# An Arginine Among Carboxylates: Recognition of a YdhG-like Protein

One arginine stood out at this site, a positive charge amid glutamates and aspartates. It belonged to the target, a YdhG-like domain-containing protein from Deinococcus peraridilitoris, and it faced two helices of an 85-residue minibinder. All the complexes described here were modelled, and all the binding outcomes were predicted from them rather than measured.

Target sequence: MTEDLSEVFERLRDVLEDETEELNVIHDEATKYEVRAGRVFFGSVVLRRTQVVFQLRALETRPELGEELPEPLRRRLQGKAEFVFKTLDDVQAHGLAELTRRAFDAYAREGEEVLRLAPGRSDTTPRPRKPRR

Starting binder: QEEEEGDEESEEERIRRALEELRETRKKLRRRIFRRLGRLIYIFGDGDFNDPKIVAYHFRRLIRDIRNYIVVRRIIRRLKRRLSQ

In silico complex, binder last:
């Protein structure tokens, strides 16, 4: 179970990395990979105790990017912009790669607006924890 | 078209399509290898970390990508040899 989650994490982080080579890498560790466009959150992959979470900010601001998702990938979606994976069989790397590239292309066309939450919306960006000292 | 799908692709056409995909995979792996090397250089050069777990993680990933790159190159060579037979 834990070994499967580490492999799930690594597969998903590679998907995010391959499609966001142009972006800033803020975290790149065994449990967390995060990229930002300038200073604005773009996406992340986080290894948790029982699951791996793949998140794309653009999916929250542009829900139409999530239309036409393959059904197996749609079943992983929780909330607006997070996909939850628990086993290797849950991983839909091709569908995520296409989605991630569409999210990046939207950012490349429209700029940071595709990554900014509307005023008054709850903040779904994983906030940086205090730096470890 | 009166032809049945899936049976008209020649072995040569299958091999050429596979080569195109493998060349793209090789390019991605090469880019990953360079990014991983840059990450390791940054970790050591910037002095931020000497955490052995972080170093081991990035080194293991580099080795994996190098192994995959070598495998892909060998398959490409084998397929190119088939096209010349």
């Amino acid at each position: 179970m834990t070994e499967d989650l580490s492999e799930v994490f690594e597969r998903l982080r590679d998907v995010l990395e391959d499609e966001t080579e142009e972006l800033n890498v803020i975290h790149d560790e065994a449990t967390k990979y995060e990229v930002r466009a300038g200073r604005v959150f773009f996406g992340s992959v986080v290894l948790r105790r029982t699951q791996v979470v793949f998140q794309l900010r653009a999916l929250e601001t542009r829900p139409e990017l999530g239309e036409e998702l393959p059904e197996p990938l749609r079943r992983r979606l929780q909330g607006k912009a997070e996909f939850v994976f628990k086993t290797l069989d849950d991983v839909q790397a091709h569908g995520l790669a296409e989605l991630t590239r569409r999210a990046f292309d939207a950012y490349a066309r429209e700029g940071e607006e595709v990554l900014r939450l509307a005023p008054g919306r709850s903040d779904t960006t994983p906030r940086p924890r205090k730096p470890r000292r | 078209q009166e032809e049945e799908e899936g049976d008209e692709e020649s072995e040569e056409e299958r091999i050429r399509r596979a080569l195109e995909e493998l060349r793209e995979t090789r390019k991605k792996l090469r880019r990953r290898i360079f990014r991983r090397l840059g990450r390791l250089i940054y970790i050591f050069g910037d002095g931020d970390f000497n955490d052995p777990k972080i170093v081991a993680y990035h080194f293991r990933r580099l080795i994996r990508d190098i192994r995959n790159y070598i495998v892909v190159r060998r398959i490409i060579r084998r397929l190119k040899r088939r096209l010349s037979q």

Around that arginine, Arg13, the target offered Glu10, Asp14, Glu17 and Asp18 on a helix, Glu21 on a loop, and Asp28 and Glu29 on a strand. The binder engaged them with Arg31, Arg32, Arg35 and Arg36 from helix 1, and Tyr57, His58, Arg60, Arg61 and Arg64 from helix 2. Each mutant was made from, and compared with, the best design at the time, called the parent.

## Along helix 2

As a result of V55I in the binder, predicted affinity was gained. Neither valine nor the slightly larger isoleucine made a lasting contact with the target, so direct contacts did not explain the gain. This mutant became the parent.

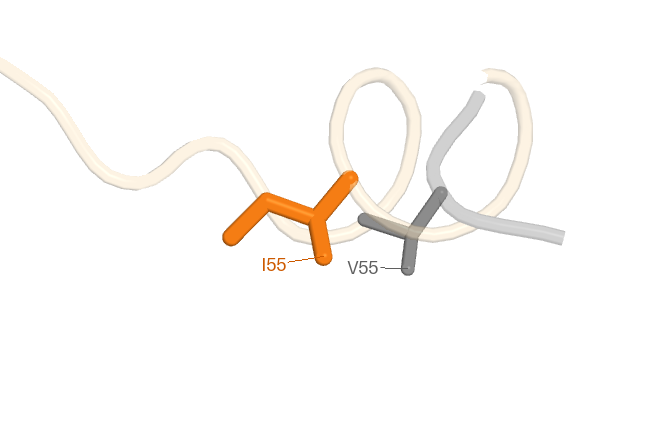
V55I, with the old side chain gray and the new one orange; target residues, blue in other close-ups, were too distant to be drawn. Here and below, any dashes link polar atoms that lie close in one sampled model; only those that persist from model to model count as bonds in the text.

Once R64Y was made, the binder was expected to grip more loosely than the parent. Arg64 had formed a salt bridge with target Glu7 and rested against Glu10, whereas the neutral tyrosine found no regular partner. Binder Tyr57 also lost its hydrogen bonds to target Asp28 and the Glu29 backbone, so the cost may have extended beyond one ion pair. Arg64 was retained.

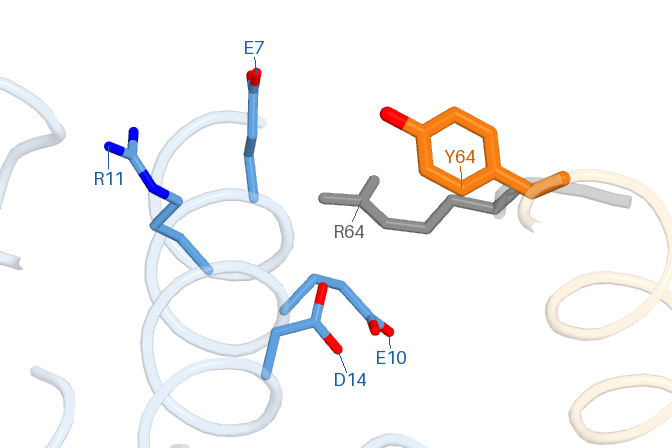
R64Y beside target Glu7, Glu10, Arg11 and Asp14.

## The target strand and its surroundings

The prediction for R39A, in binder helix 1, placed it below the parent. Arg39 had made a salt bridge to target Asp28, and alanine, with neither the charge nor the reach, put nothing in its place. The mutation was dropped.

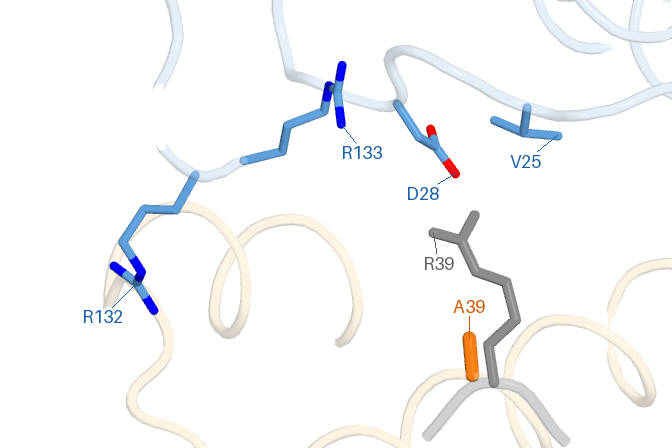
R39A with target Val25, Asp28, Arg132 and Arg133.

In the model, binding moved downward after R39K. Lysine preserved the salt bridge to target Asp28, but binder Tyr57 lost its hydrogen bond to that same aspartate. Charge alone was apparently insufficient: arginine's flat guanidinium group, with its several hydrogen-bond donors, may have organized this corner better than an ammonium group could. The parent was unchanged.

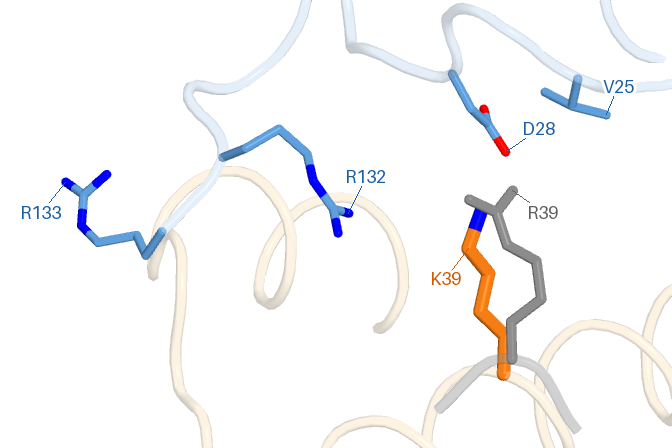
R39K with target Val25, Asp28, Arg132 and Arg133.

The binder mutation Y57F seemed to hurt predicted binding severely. Tyr57 had lain across target Asp28, Glu29 and Ala30, hydrogen-bonding to Asp28 and the Glu29 backbone. Phenylalanine kept the ring and lacked only the hydroxyl, yet the mutant could not be placed reliably on the target. That polar group probably helped anchor the ring, and the tyrosine stayed.

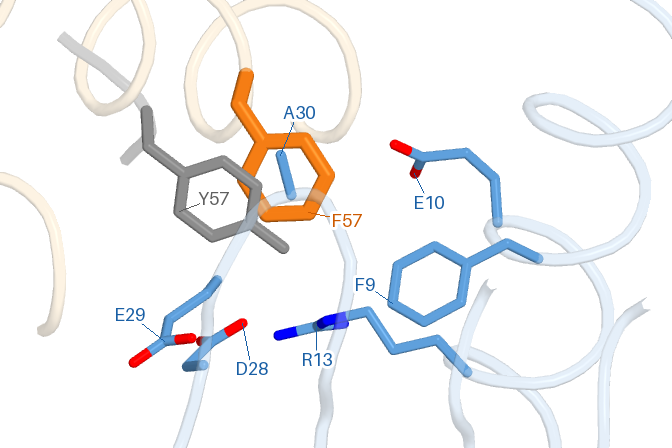
Y57F among target Phe9, Glu10, Arg13, Asp28, Glu29 and Ala30.

As a result of R35K in helix 1, much predicted affinity was lost. Arg35 had leaned on target Glu17 and Glu21 while forming a salt bridge with Glu17. With lysine, the geometry of the complex became uncertain, suggesting again that arginine's shape and reach mattered along with its charge. The mutant was set aside.

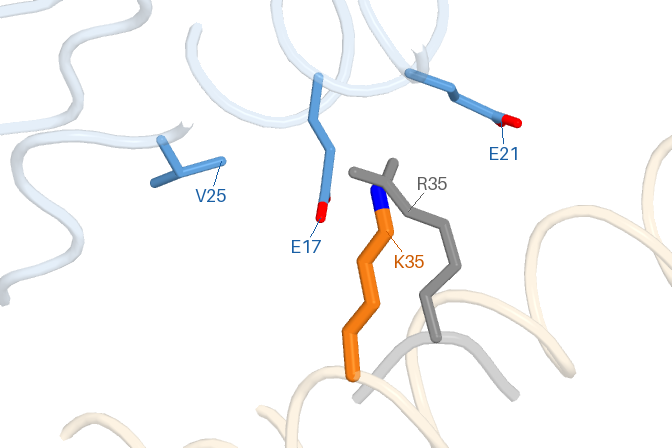
R35K near target Glu17, Glu21 and Val25.

With R39N in place, the binder was predicted to hold far more loosely than the parent, and the mutation was discarded. Short, neutral asparagine could not reproduce the salt bridge to target Asp28, and no dependable binding mode emerged. All three replacements thus pointed to a preference for arginine here, although the contacts did not show why asparagine fared worse than alanine.

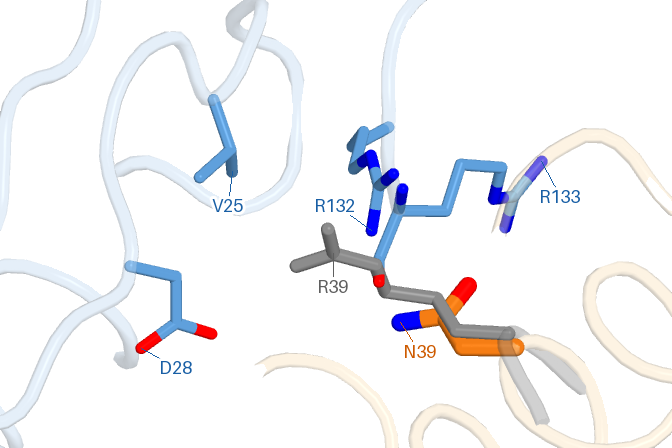
R39N laid onto the parent's pose, with target Val25, Asp28, Arg132 and Arg133.

## The acidic stretch from Asp18 to Glu21

Modelling put K28M, in binder helix 1, far below the parent. Lys28 had rested against target Asp18 and formed a salt bridge with Glu19. Methionine offered a similarly long, flexible chain without the charge, and the binder's position became ill defined. The charged tip therefore seemed important, and lysine was kept.

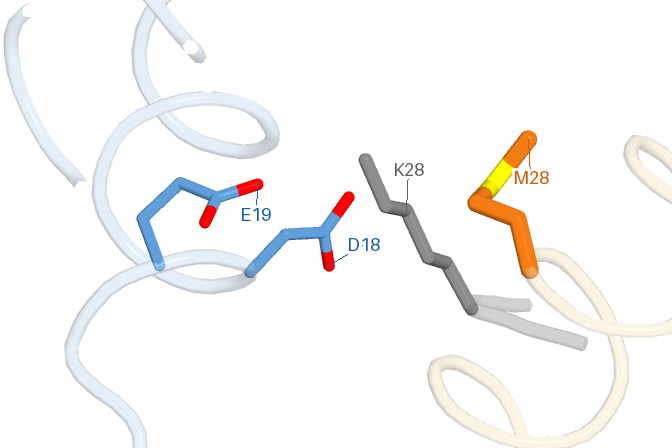
K28M beside target Asp18 and Glu19.

Computed binding fell steeply after R31D. Binder Arg31 had lain against target Glu21 in a salt bridge, whereas aspartate made no persistent contact, plausibly because the two carboxylates repelled each other. The binder shifted: its Arg32 took up a salt bridge with Glu21 and stopped packing against target Asp14, while its Lys28 let go of target Asp18 and Glu19. The mutant was not pursued.

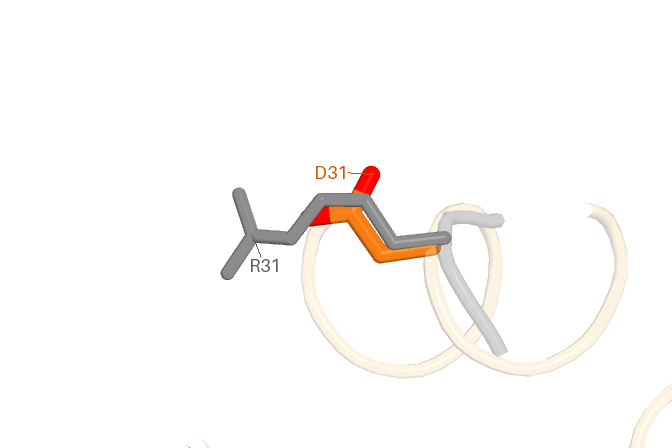
R31D, with the old binder laid onto the new pose and no target residue near enough to draw.

K28D appeared, in the prediction, to damage binding badly. It replaced the binder lysine that had engaged target Asp18 and Glu19 with a short acid, and the model gave no trustworthy arrangement. Loss of the positive charge could account for both this result and that of methionine, with repulsion a possible added burden here. Lys28 remained.

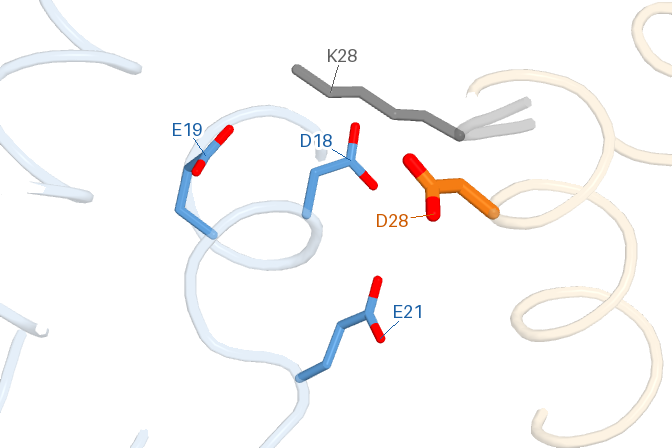
K28D with target Asp18, Glu19 and Glu21.

## The backbone of target Asp28

As a result of H58Q in helix 2, predicted affinity rose. In the parent, His58 had simply rested against target Asp28, whereas glutamine hydrogen-bonded to its backbone, a task that suits an amide on a flexible arm. Binder Tyr57 exchanged its hydrogen bonds to target Asp28 and Glu29 for a hydrogen bond and packing with target Glu10, which lost its salt bridge to binder Arg60. The gain may have reflected this whole rearrangement. H58Q joined V55I in the new parent.

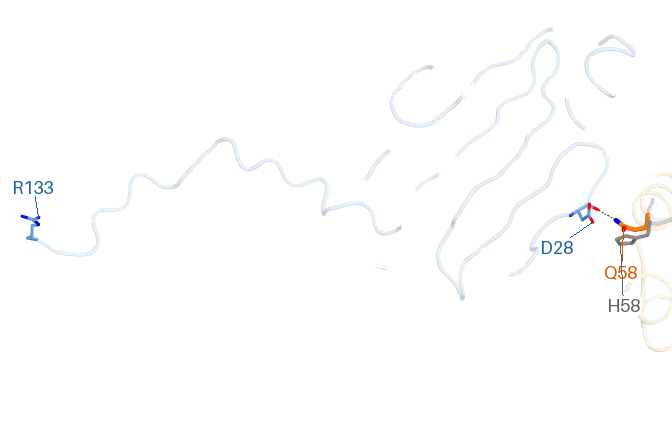
H58Q with target Asp28 and Arg133.

## Across both binder helices

Once R31L, R36H and R64L were made together, the expected grip was far looser than the parent's. All three arginines had formed salt bridges with the target: Arg31 with Glu21, Arg36 with Glu17 and Asp28, and Arg64 with Glu7 and Asp14. Without them, the complex could not be modelled with confidence. Any relief of repulsion near target Arg13 and Arg11 was presumably outweighed, though no single mutation could be blamed. None was kept.

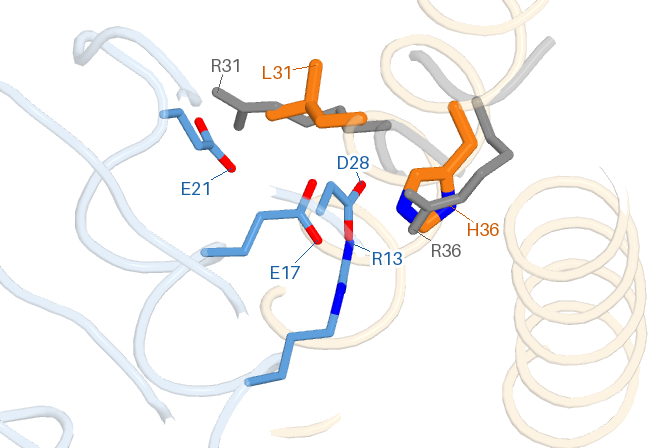
R36H and R31L with target Arg13, Glu17, Glu21 and Asp28.

The prediction for the combination D46S, V71I and R73K placed it above the parent. None of these binder positions, the first in helix 1 and the others in helix 2, consistently touched the target before or after. Elsewhere, binder Arg32 came close to target Arg13, and binder Arg64 lost its salt bridge to target Asp14. Neither change explained the gain, and the credit could not be divided among the mutations. All three were carried forward.

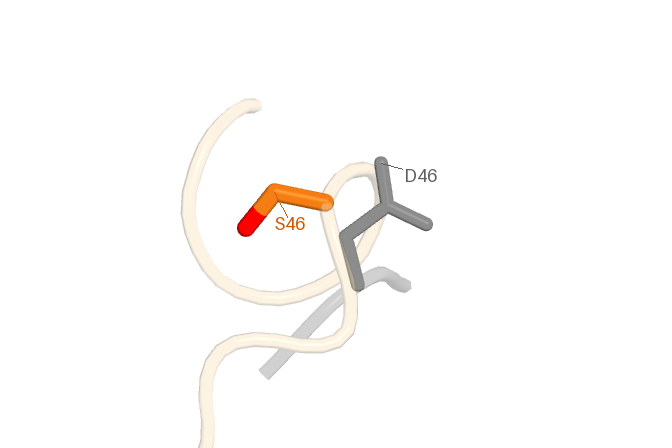
D46S, with no target residue near enough to draw.

## Helix 2 opposite target Arg13

In the model, binding moved sharply downward after R61D. Binder Arg61 had bridged target Glu10 and Asp14 while lying against Arg13, a like-charge contact that neighboring carboxylates can make tolerable. Aspartate might have complemented Arg13, but it would also have faced both acids, and the mutant found no convincing placement. The parent stood.

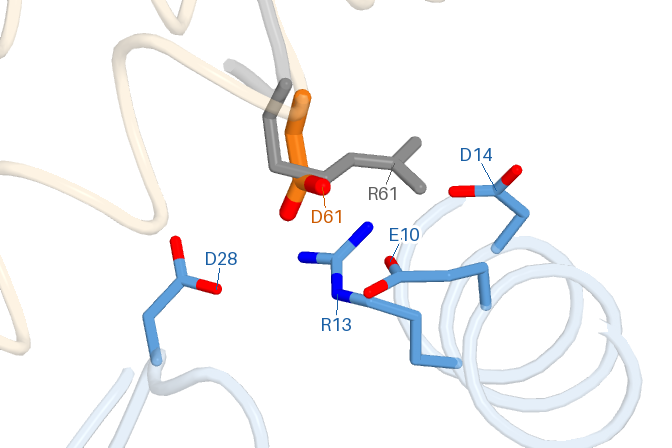
R61D laid onto the parent's pose, with target Glu10, Arg13, Asp14 and Asp28.

Q58R looked strongly harmful to predicted binding. Binder Gln58 had hydrogen-bonded to the backbone of target Asp28, whereas arginine only grazed that residue despite its opposite charge. Taken with the histidine result, this suggested that fit to the backbone mattered more here than charge. Glutamine was retained.

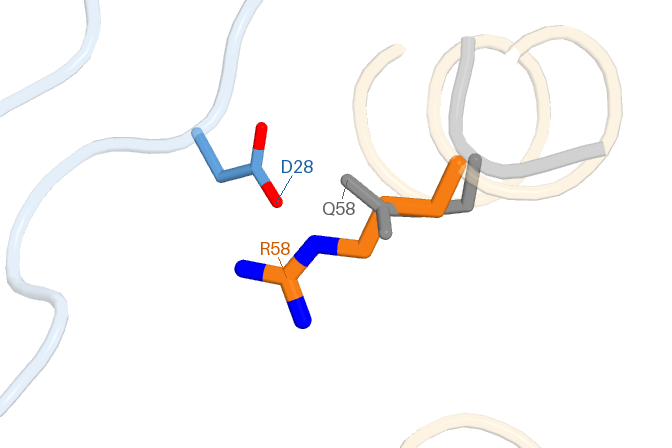
Q58R beside target Asp28.

As a result of R61N, predicted affinity was greatly reduced. Asparagine hydrogen-bonded to target Arg13 but gave up the salt bridges to Glu10 and Asp14. Binder Tyr57 traded its hydrogen bond to target Glu10 for bonds to Arg13 and the Glu29 backbone, and binder Ile54 lost its contact with Glu29. As with aspartate, the likeliest cause was the loss of a cation serving two acids. Arg61 stayed.

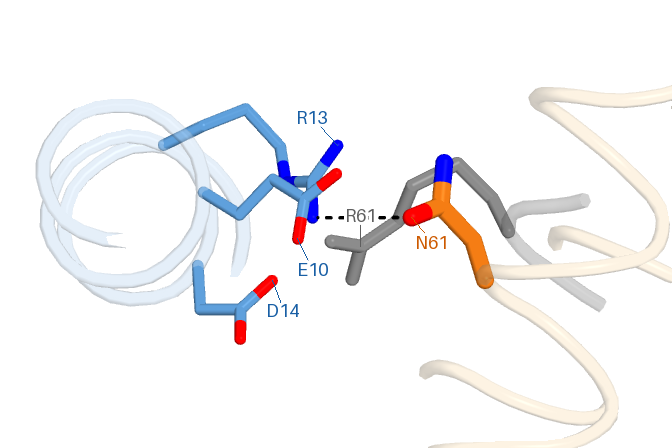
R61N with target Glu10, Arg13 and Asp14.

With K28R, Y57V and R64Q introduced together, the binder was expected to hold much more loosely than the parent. Its Lys28 had touched target Asp18, its Tyr57 had spanned target Glu10, Asp28, Glu29 and Ala30, and its Arg64 had paired with target Glu7. The mutant's orientation on the target was uncertain. Earlier single mutants made the losses of Tyr57 and Arg64 plausible causes, but the effect of K28R remained unknown. The combination was rejected.

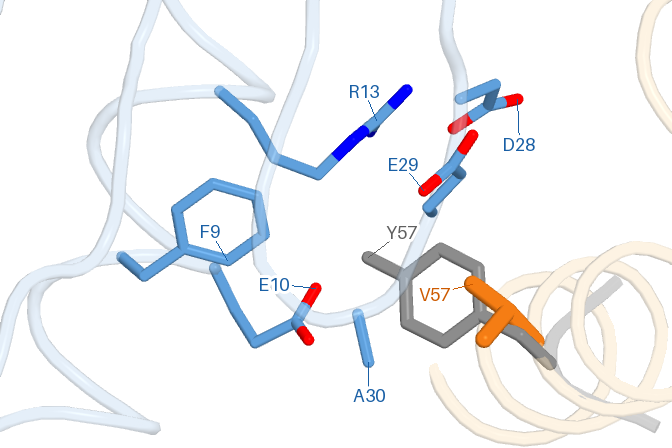
Y57V laid onto the parent's pose, with target Phe9, Glu10, Arg13, Asp28, Glu29 and Ala30.

## The interface as a whole

The best design carried D46S, V55I, H58Q, V71I and R73K. It was predicted to bind far better than the starting binder, and its interface was modelled with confidence.

Final binder: QEEEEGDEESEEERIRRALEELRETRKKLRRRIFRRLGRLIYIFGSGDFNDPKIIAYQFRRLIRDIRNYIIVKRIIRRLKRRLSQ

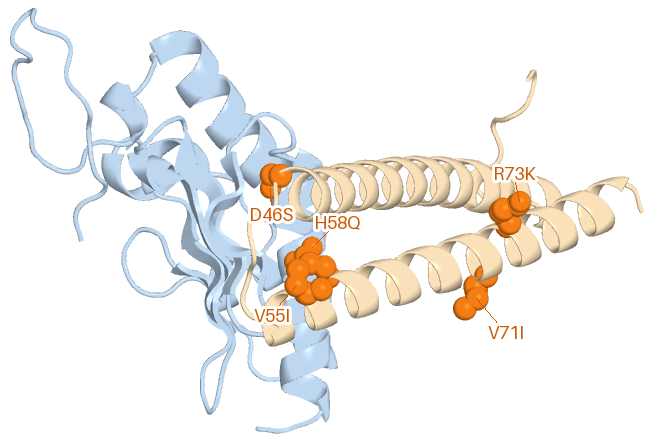
The whole final complex, with the target pale blue, the binder pale orange and the side chains that differed from the start as orange spheres.

The predictions favored long, positively charged side chains spread across the target's acids. On binder helix 1, this meant Lys28 against target Asp18, Arg31 paired with Glu21, Arg35 among Glu17, Asp18 and Glu21, and Arg39 between Glu17 and Asp28. Binder Arg32 and Arg36 added salt bridges but were never tested individually. On helix 2, the predictions favored Arg61 bridging target Glu10 and Asp14, even beside target Arg13, and Arg64 reaching target Glu7. Two neutral binder residues completed the fit: Tyr57, with both its ring and its hydroxyl, and Gln58, hydrogen-bonded to the backbone of target Asp28.

The models argued against neutralizing or reversing the tested positive charges, substituting lysine at binder positions 35 or 39, removing the tyrosine hydroxyl, or placing arginine at position 58. They favored charge complementarity in which each side chain also had the shape and hydrogen-bonding groups to suit its position.